A nanobody against a DUF721 domain from Thermotogaceae

The surface covered by this nanobody was mostly helical, a stretch of phenylalanine and leucine side chains interspersed with lysine and arginine. It belonged to a DUF721 domain-containing protein from Thermotogaceae, and the sequence used may be just one domain of that protein. All structures and binding effects described here were computed rather than measured, and they may be mistaken.

Target sequence: MKKLSDVLEGLTRHNPFFKQLKLRLVVSDLSGVLGESLARHCRFLAFSNGTVFFACDSDLWLTEARFMSRKIAEKINEKLGEKMVNDVVFRRDRNGDRL

Starting nanobody sequence: QVQLQESGGGLVQTGGSLRLSCKASGRTSGIKIMAWSRQAPGKQREFVASIYWRSGSPYYSGSVKGRFTVSRDNAKETVYLQMNDLKPEDSAVYYCAALSSRGRSPYDNLKLYWGRGTQVTVSS

The predicted pose of the binder on its target:
């Protein structure tokens, strides 16, 4: 049971795969990241080069979300316990892209 | 405290299909995400797919989207990777991973566990 991989697990916090999964875990709690209203109308798209992308289902919600972009980035970093997110970008959802 | 055992690898012809399984055991109640990665000789380990354990929502790398399907059976504590339309480029050791939380905060005490891997070889 005690493999080298088990010992190295304590060092995995700097592993890119670990960080990617951790970020996805944080953003999966959309209400915790976006607030209840936005969470019903926006979804996670991607994380790339320090930027988290979300899509919103209407122009009204897109405008609201963009106003909150800085606060949302700060919330994500707070939950991560480190600064991984430099920007949060919201785009209009192309209806039907659900996964 | 989480052990992962992959199975289902093997040799298959181009265009064929395989279904991988990964059984989680030990202290599995904290698992938040199960994932698949792969590594071909001389290449870096590459993300393949993941699934949020509670919701079942999947996520795929661009190279496998549309061909692979990740799913889970929470009762069996098992994640699956259905691989269709396999190509020689898909040949690799496939590794199961689990991201687990052990603390009161879901983001504290996160640990990443790996399985031993299962070989997939796609011949032309």
């Amino acid at each position: 049971m005690k493999k080298l991989s088990d010992v190295l697990e304590g060092l995995t916090r700097h592993n890119p795969f670990f960080k990617q999964l951790k970020l996805r875990l944080v953003v999966s709690d959309l209400s915790g990241v976006l607030g209840e209203s936005l969470a019903r109308h926006c979804r996670f798209l991607a994380f790339s080069n320090g930027t988290v992308f979300f899509a919103c289902d209407s122009d009204l919600w897109l405008t609201e979300a963009r106003f909150m972009s800085r606060k949302i980035a700060e919330k994500i970093n707070e939950k991560l316990g480190e600064k991984m997110v430099n920007d949060v970008v919201f785009r209009r959802d192309r209806n039907g892209d659900r996964l | 405290q989480v052990q992962l055992q992959e199975s289902g690898g093997g040799l298959v012809q181009t265009g064929g299909s395989l279904r991988l399984s990964c059984k989680a055991s030990g202290r599995t109640s904290g698992i938040k995400i199960m994932a698949w990665s792969r590594q071909a000789p001389g290449k870096q380990r590459e993300f393949v797919a993941s699934i949020y354990w509670r919701s079942g929502s999947p996520y795929y790398s661009g190279s496998v989207k549309g061909r692979f399907t990740v799913s889970r059976d929470n009762a069996k504590e098992t994640v699956y990777l259905q691989m269709n339309d396999l190509k020689p480029e898909d040949s690799a050791v496939y590794y199961c991973a689990a991201l687990s939380s052990r603390g009161r905060s879901p983001y504290d005490n996160l640990k990443l566990y790996w399985g031993r891997g299962t070989q997939v070889t796609v011949s032309s």

Numbering runs sequentially along each chain and follows no antibody scheme. In the starting model, the nanobody's CDR1 lay over target L21, R24 and L25, and CDR2 met R24 and S28. CDR3 stretched from target F17 and F18 to V26 and K79, while framework side chains gathered around F17. A script chose the mutations, and each candidate was built on, and compared with, the best design so far.

The first candidate combined Y59→R in CDR2 with L112→N in CDR3. The tyrosine had rested against target R24, and the leucine against target F17 and F18. The pair was predicted to be harmful and was dropped. No reliable binding pose emerged. An arginine placed beside the target's R24 could have been repelled, but the effects of the two mutations could not be separated.

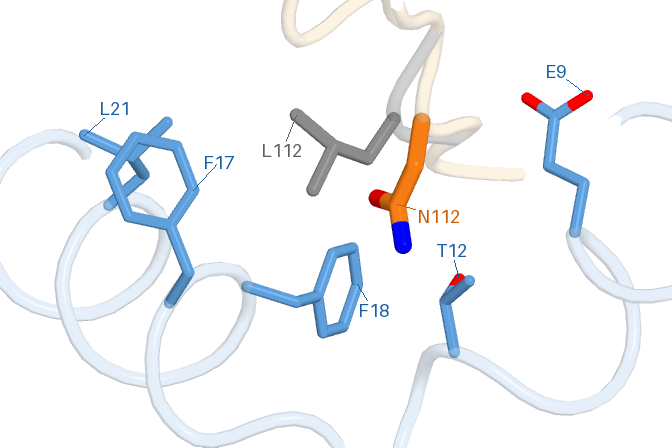
L112→N overlaid on the earlier design's pose near target T12, F17 and F18, with the old side chain in gray, the new one in orange and target residues in blue. In every panel, a dashed line is a polar contact in that particular model; the text follows the consensus of the predictions, so the two can differ.

Y107→F removed the hydroxyl from a CDR3 tyrosine that touched target L25, V26 and K79. This was predicted to be harmless, though with no gain it was not kept. The phenylalanine stayed on L25 and V26 and lost K79, while nanobody Y59 picked up target A46. The ring apparently did the useful work here.

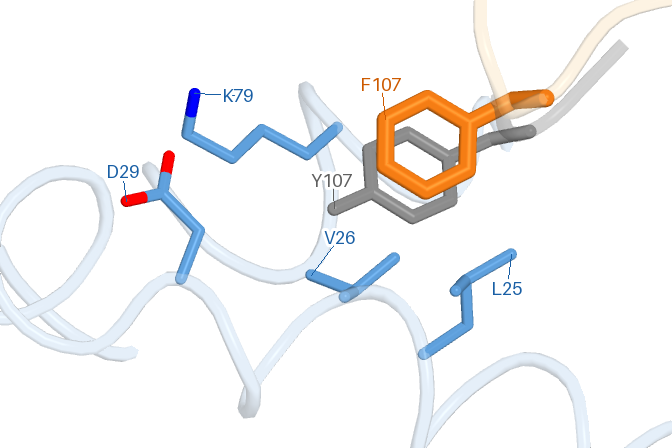
Y107→F with target L25, V26, D29 and K79.

In CDR1, I33→T changed a side chain nestled among target L21, R24 and L25. The prediction was that this single mutation would be very harmful, and it was discarded. The complex could no longer be modelled with confidence. Threonine keeps isoleucine's branched shape but is shorter and carries a hydroxyl, so it probably filled this greasy site poorly.

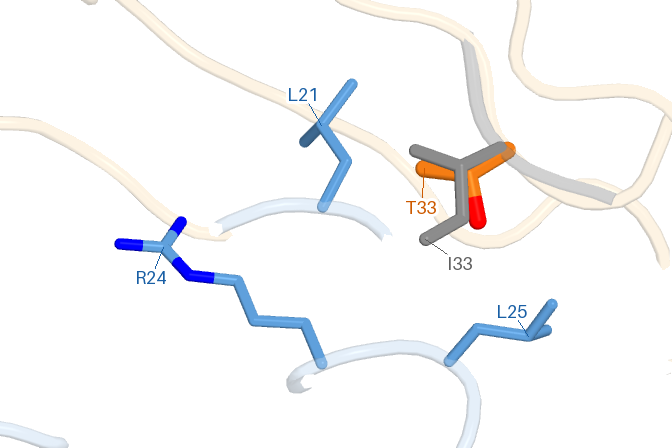
I33→T overlaid on the earlier design's pose, with target L21, R24 and L25.

Another candidate paired I33→V with L112→T, altering both the isoleucine on target L21, R24 and L25 and the leucine on target F17 and F18. Together they were predicted to be very harmful and were not kept. Again there was no dependable pose. Valine is nonpolar, so if position 33 was responsible, merely shortening the side chain was enough to do damage. The threonine at 112 left that reading uncertain.

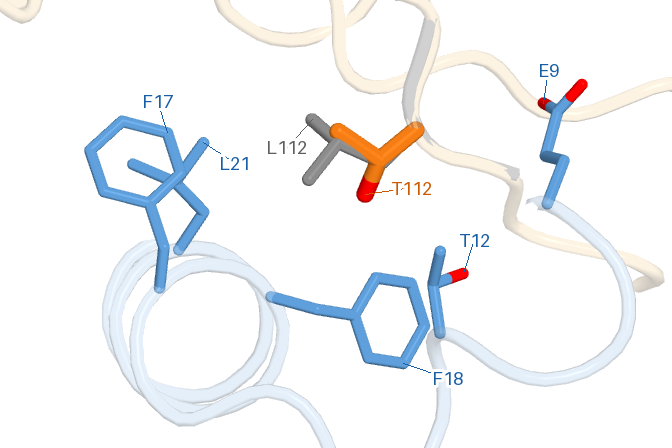
L112→T overlaid on the earlier design's pose, with target T12, F17, F18 and L21.

L112→V, by itself, trimmed the leucine lying against target F17 and F18. It was predicted to be harmless, and the starting design remained the best design so far. Valine held on to F18 but not F17, and nanobody Y107 lost touch with target K79. Position 112 seemed not to need a full leucine, perhaps because framework residues also covered F17.

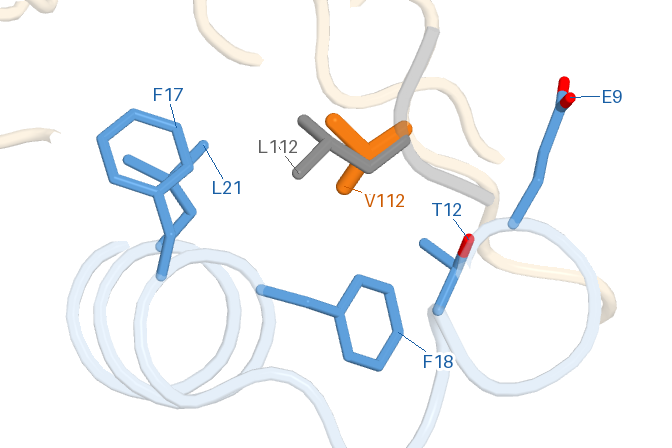
L112→V with target T12, F17, F18 and L21.

Next door, K111→T replaced a CDR3 lysine that only grazed target E9. This mutation too was predicted to be harmless, and it was not adopted. The threonine brushed target F18, while nanobody L99 lost target L25 and Y107 lost target K79. Any attraction between the lysine and E9 was evidently worth little in the model.

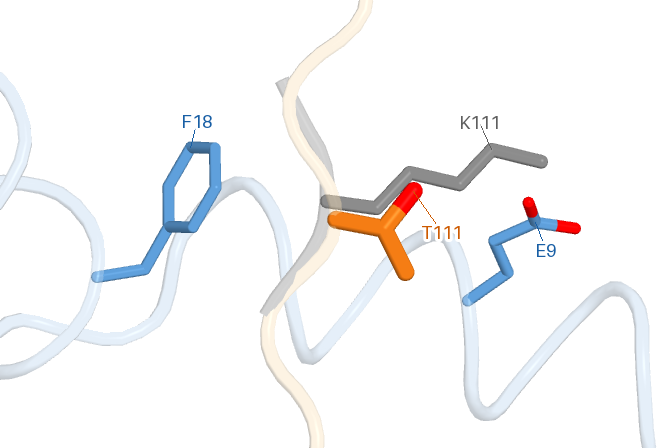
K111→T with target E9 and F18.

L110→V and K111→E then came together. The leucine had lain against target F18, K22 and L25, and the lysine had made its glancing contact with target E9. The combination was predicted to be harmless, leaving the best design so far unchanged. Valine kept only F18, and the glutamate found no lasting partner. There appeared to be room for a smaller nonpolar residue at 110 and even a reversed charge at 111, although one could have offset the other.

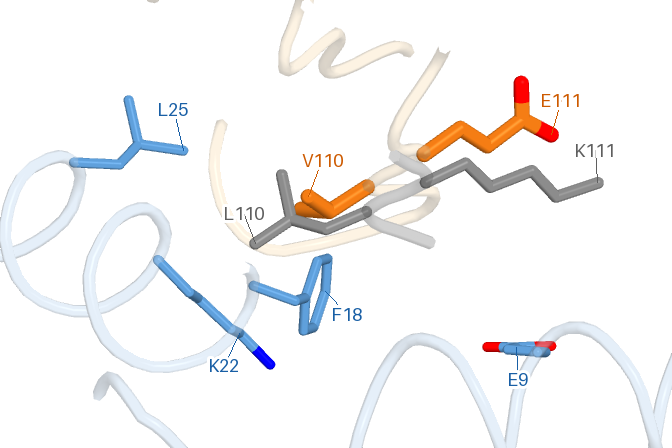
L110→V and K111→E with target E9, F18, K22 and L25.

Y113→I changed a CDR3 tyrosine that had no persistent contact with the target. The swap was predicted to be harmless and was left behind. Isoleucine made no regular contact either, as expected for a position outside the interface.

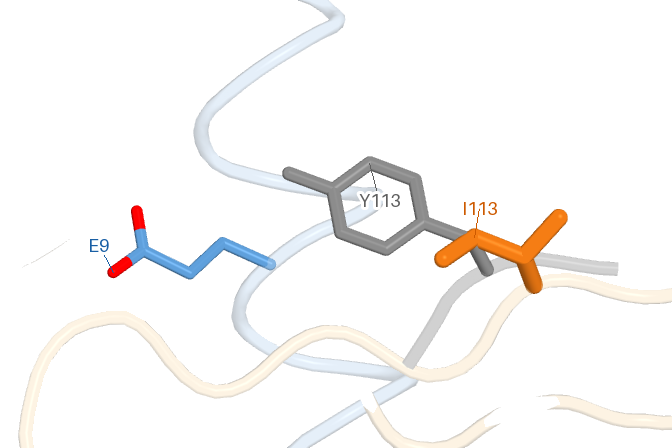
Y113→I with target E9.

Back in CDR1, K32→S was combined with I33→T. The lysine had leaned on target L25, and the isoleucine on target L21, R24 and L25. Predicted to be very harmful, this candidate was set aside. It gave no trustworthy pose. I33→T had done as much alone, so the result said little about serine at 32 except that it offered no rescue.

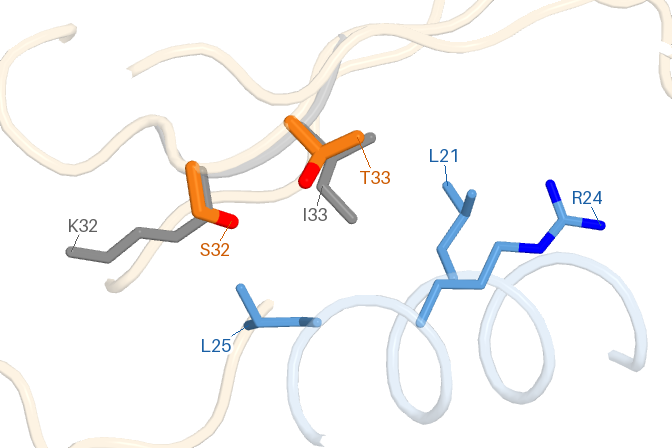
K32→S and I33→T overlaid on the earlier design's pose, with target L21, R24 and L25.

Y52→N replaced a CDR2 tyrosine that packed against target R24 and S28 and donated or accepted a hydrogen bond at the backbone of R24. The mutation was predicted to be helpful, and this candidate became the best design so far. Asparagine only just reached S28, while nanobody Y59 gained a contact with target F44. The lost contacts do not explain an improvement. Possibly the bulky ring had kept CDR2 from settling against the target.

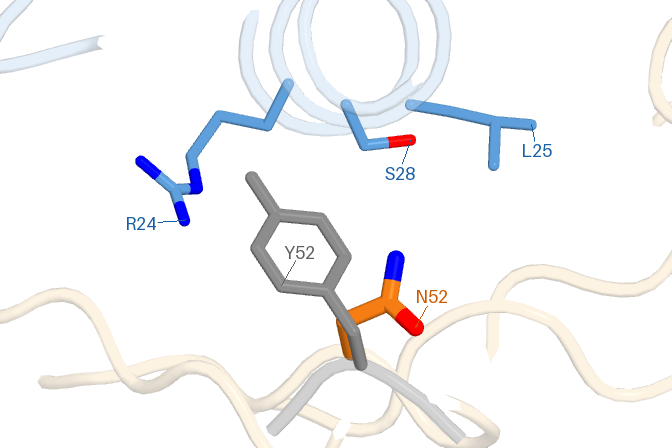
Y52→N with target R24, L25 and S28.

With N52 in place, Y59→M changed the tyrosine now touching target R24 and F44. Methionine was predicted to be helpful and was carried forward. It kept both partners and added target V27 and S28, probably because a flexible nonpolar chain could follow the surface between the helix and the strand bearing F44 better than a rigid ring. Nanobody N52 closed in on S28, and L99 reached target K22. The gain came even though nanobody A35 lost target F17 and nanobody K65 drew near the like-charged target R43.

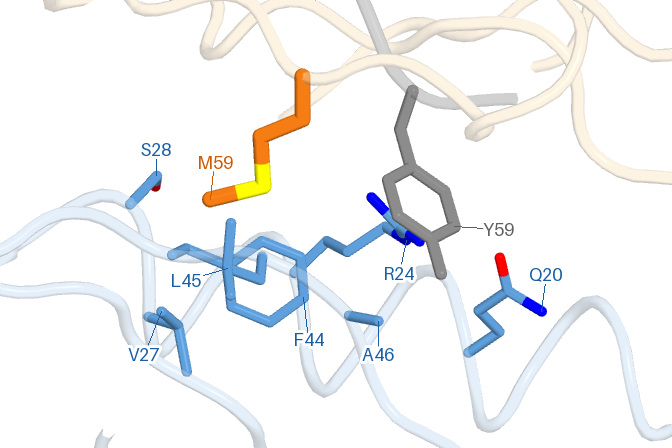
Y59→M with target R24, V27, S28 and F44.

M59→Y restored the tyrosine, in company with L110→E. The methionine had covered target R24, V27, S28 and F44, and the leucine target F18, K22 and L25. This pairing was predicted to be very harmful and went no further. No convincing pose was found. Reverting 59 presumably gave back the previous gain, but tyrosine there had been compatible with a pose before. Suspicion therefore fell on the glutamate, whose charge would have sat against nonpolar F18 and L25, a cost that nearby K22 might not repay.

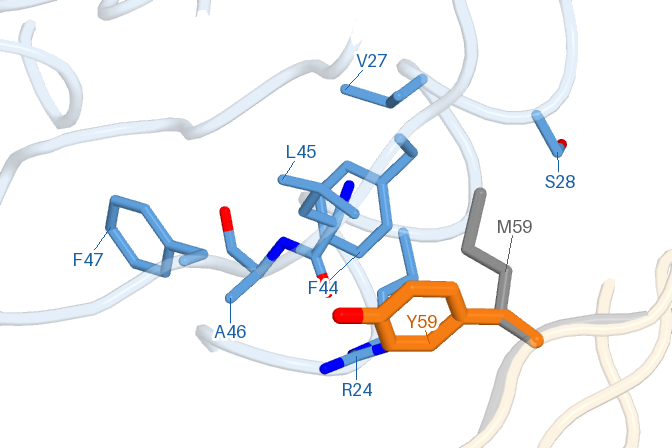
M59→Y overlaid on the earlier design's pose, with target R24, V27, S28 and F44.

The next candidate carried S57→L in CDR2 and L112→N in CDR3. The serine had scarcely reached target S28, and the leucine by now touched target T12, F17 and F18. The two together were predicted to be helpful, and both entered the best design so far. L57 packed against S28, while N112 kept T12 and F18 and released F17. Nanobody A97 and W114 moved onto F18 as L110 left it. Better coverage of S28 or the repacking around F18 could account for the gain, and neither mutation was tested alone. The tolerance of asparagine here also made arginine the likelier problem in the first candidate, although the background differed.

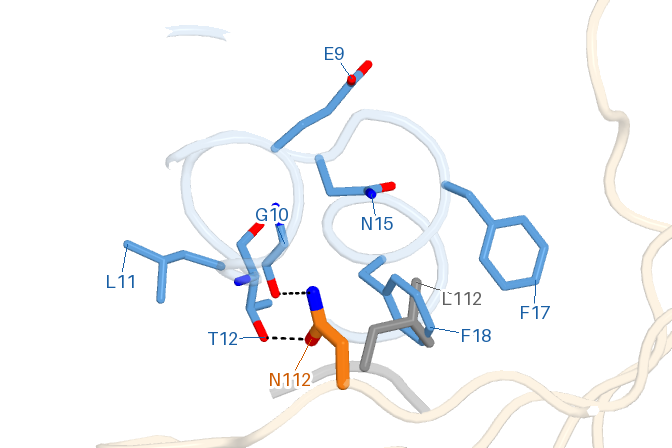
L112→N with target T12, N15, F17 and F18.

L110→F enlarged the leucine that now rested on target K22 and L25. The larger residue was predicted to be harmful, so leucine stayed. Phenylalanine touched the same target residues, but nanobody Y107 lost its contact with L25. The ring may have crowded its CDR3 neighbour, which would fit the earlier tolerance of the smaller valine.

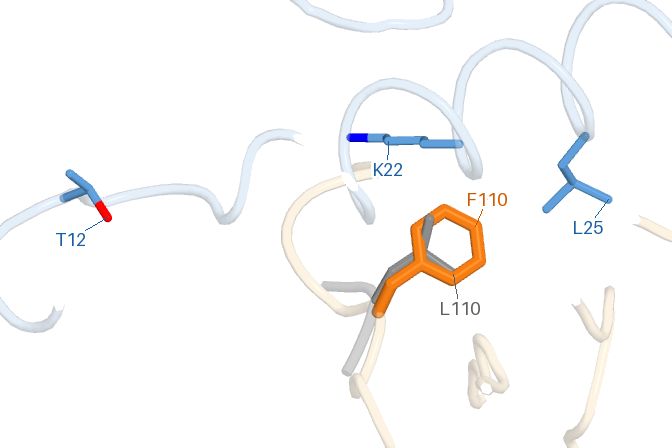
L110→F with target T12, K22 and L25.

N112→G removed the side chain lying against target T12 and F18. Its loss was predicted to be harmless, and asparagine was retained. Glycine gave up the packing but made a backbone hydrogen bond to T12. That bond may have compensated, or the side chain may never have contributed much.

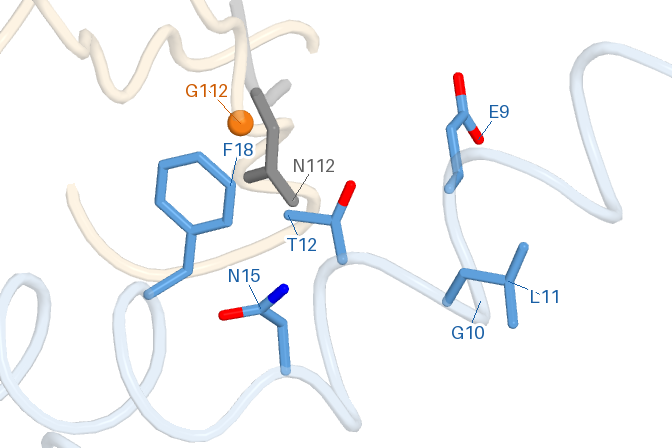
N112→G with target E9, T12, N15 and F18.

L99→V was then tried together with N112→G. The CDR3 leucine had touched target F18, L21 and K22, and the asparagine target T12 and F18. This candidate was predicted to be harmful and was not taken up. Valine kept F18 and L21 but fell short of K22, nanobody L110 lost target L25, and the glycine only skimmed target V7, L8, E9, T12 and F18. Since glycine alone had been harmless in the same background, the shorter side chain at 99 was the likely cause.

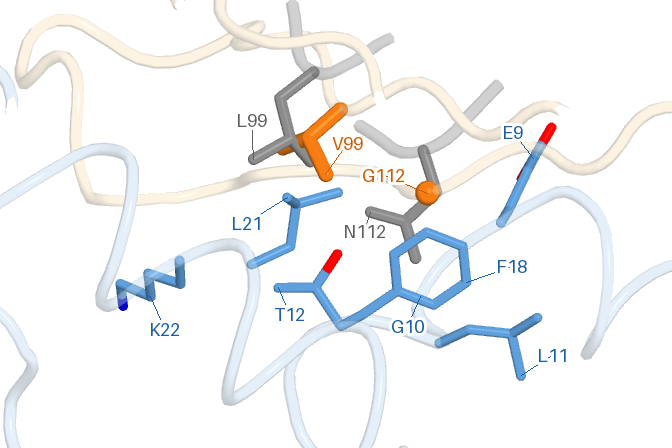
L99→V and N112→G with target T12, F18, L21 and K22.

The best design overall thus carried Y52→N, S57→L, Y59→M and L112→N. It was predicted to be a large improvement on the start, with moderate confidence in the interface. In its model, nanobody N52 formed a hydrogen bond with target S28, and Y107 made one involving the backbone with target K22.

Final nanobody sequence: QVQLQESGGGLVQTGGSLRLSCKASGRTSGIKIMAWSRQAPGKQREFVASINWRSGLPMYSGSVKGRFTVSRDNAKETVYLQMNDLKPEDSAVYYCAALSSRGRSPYDNLKNYWGRGTQVTVSS

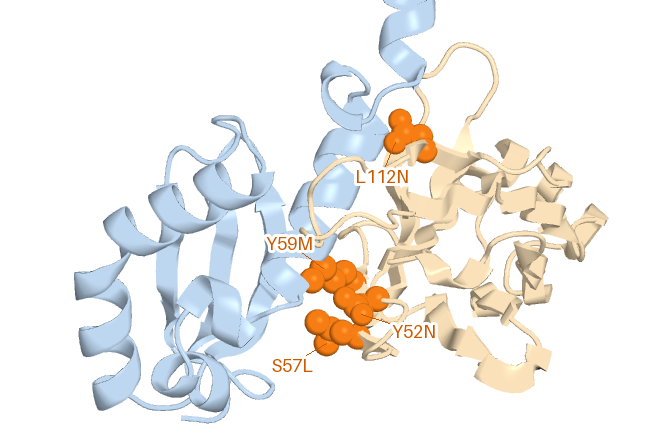
The whole final complex, with the target in pale blue, the nanobody in pale orange and the side chains that differ from the start as orange spheres.

For this target, the predictions favored a close nonpolar fit over F17, F18, L21 and L25. On the nanobody, that meant isoleucine at 33, leucine at 99, a moderately sized aliphatic residue at 110 and an aromatic ring at 107. Framework S37, F47 and W114 covered target F17 throughout the start and final models but were never varied. In CDR2, the predictions preferred a small polar residue at 52 facing target S28 and a flexible nonpolar one at 59 reaching target V27 and F44, with leucine at 57 a possible further benefit. Positions 111 and 113 looked permissive, and 112 accepted several smaller residues. The predictions argued against threonine at 33 and a bulky ring at 110. Less directly, since these came in paired mutations, they also argued against valine at 33 or 99, a negative charge at 110 and a positive charge at 59 beside the target's R24.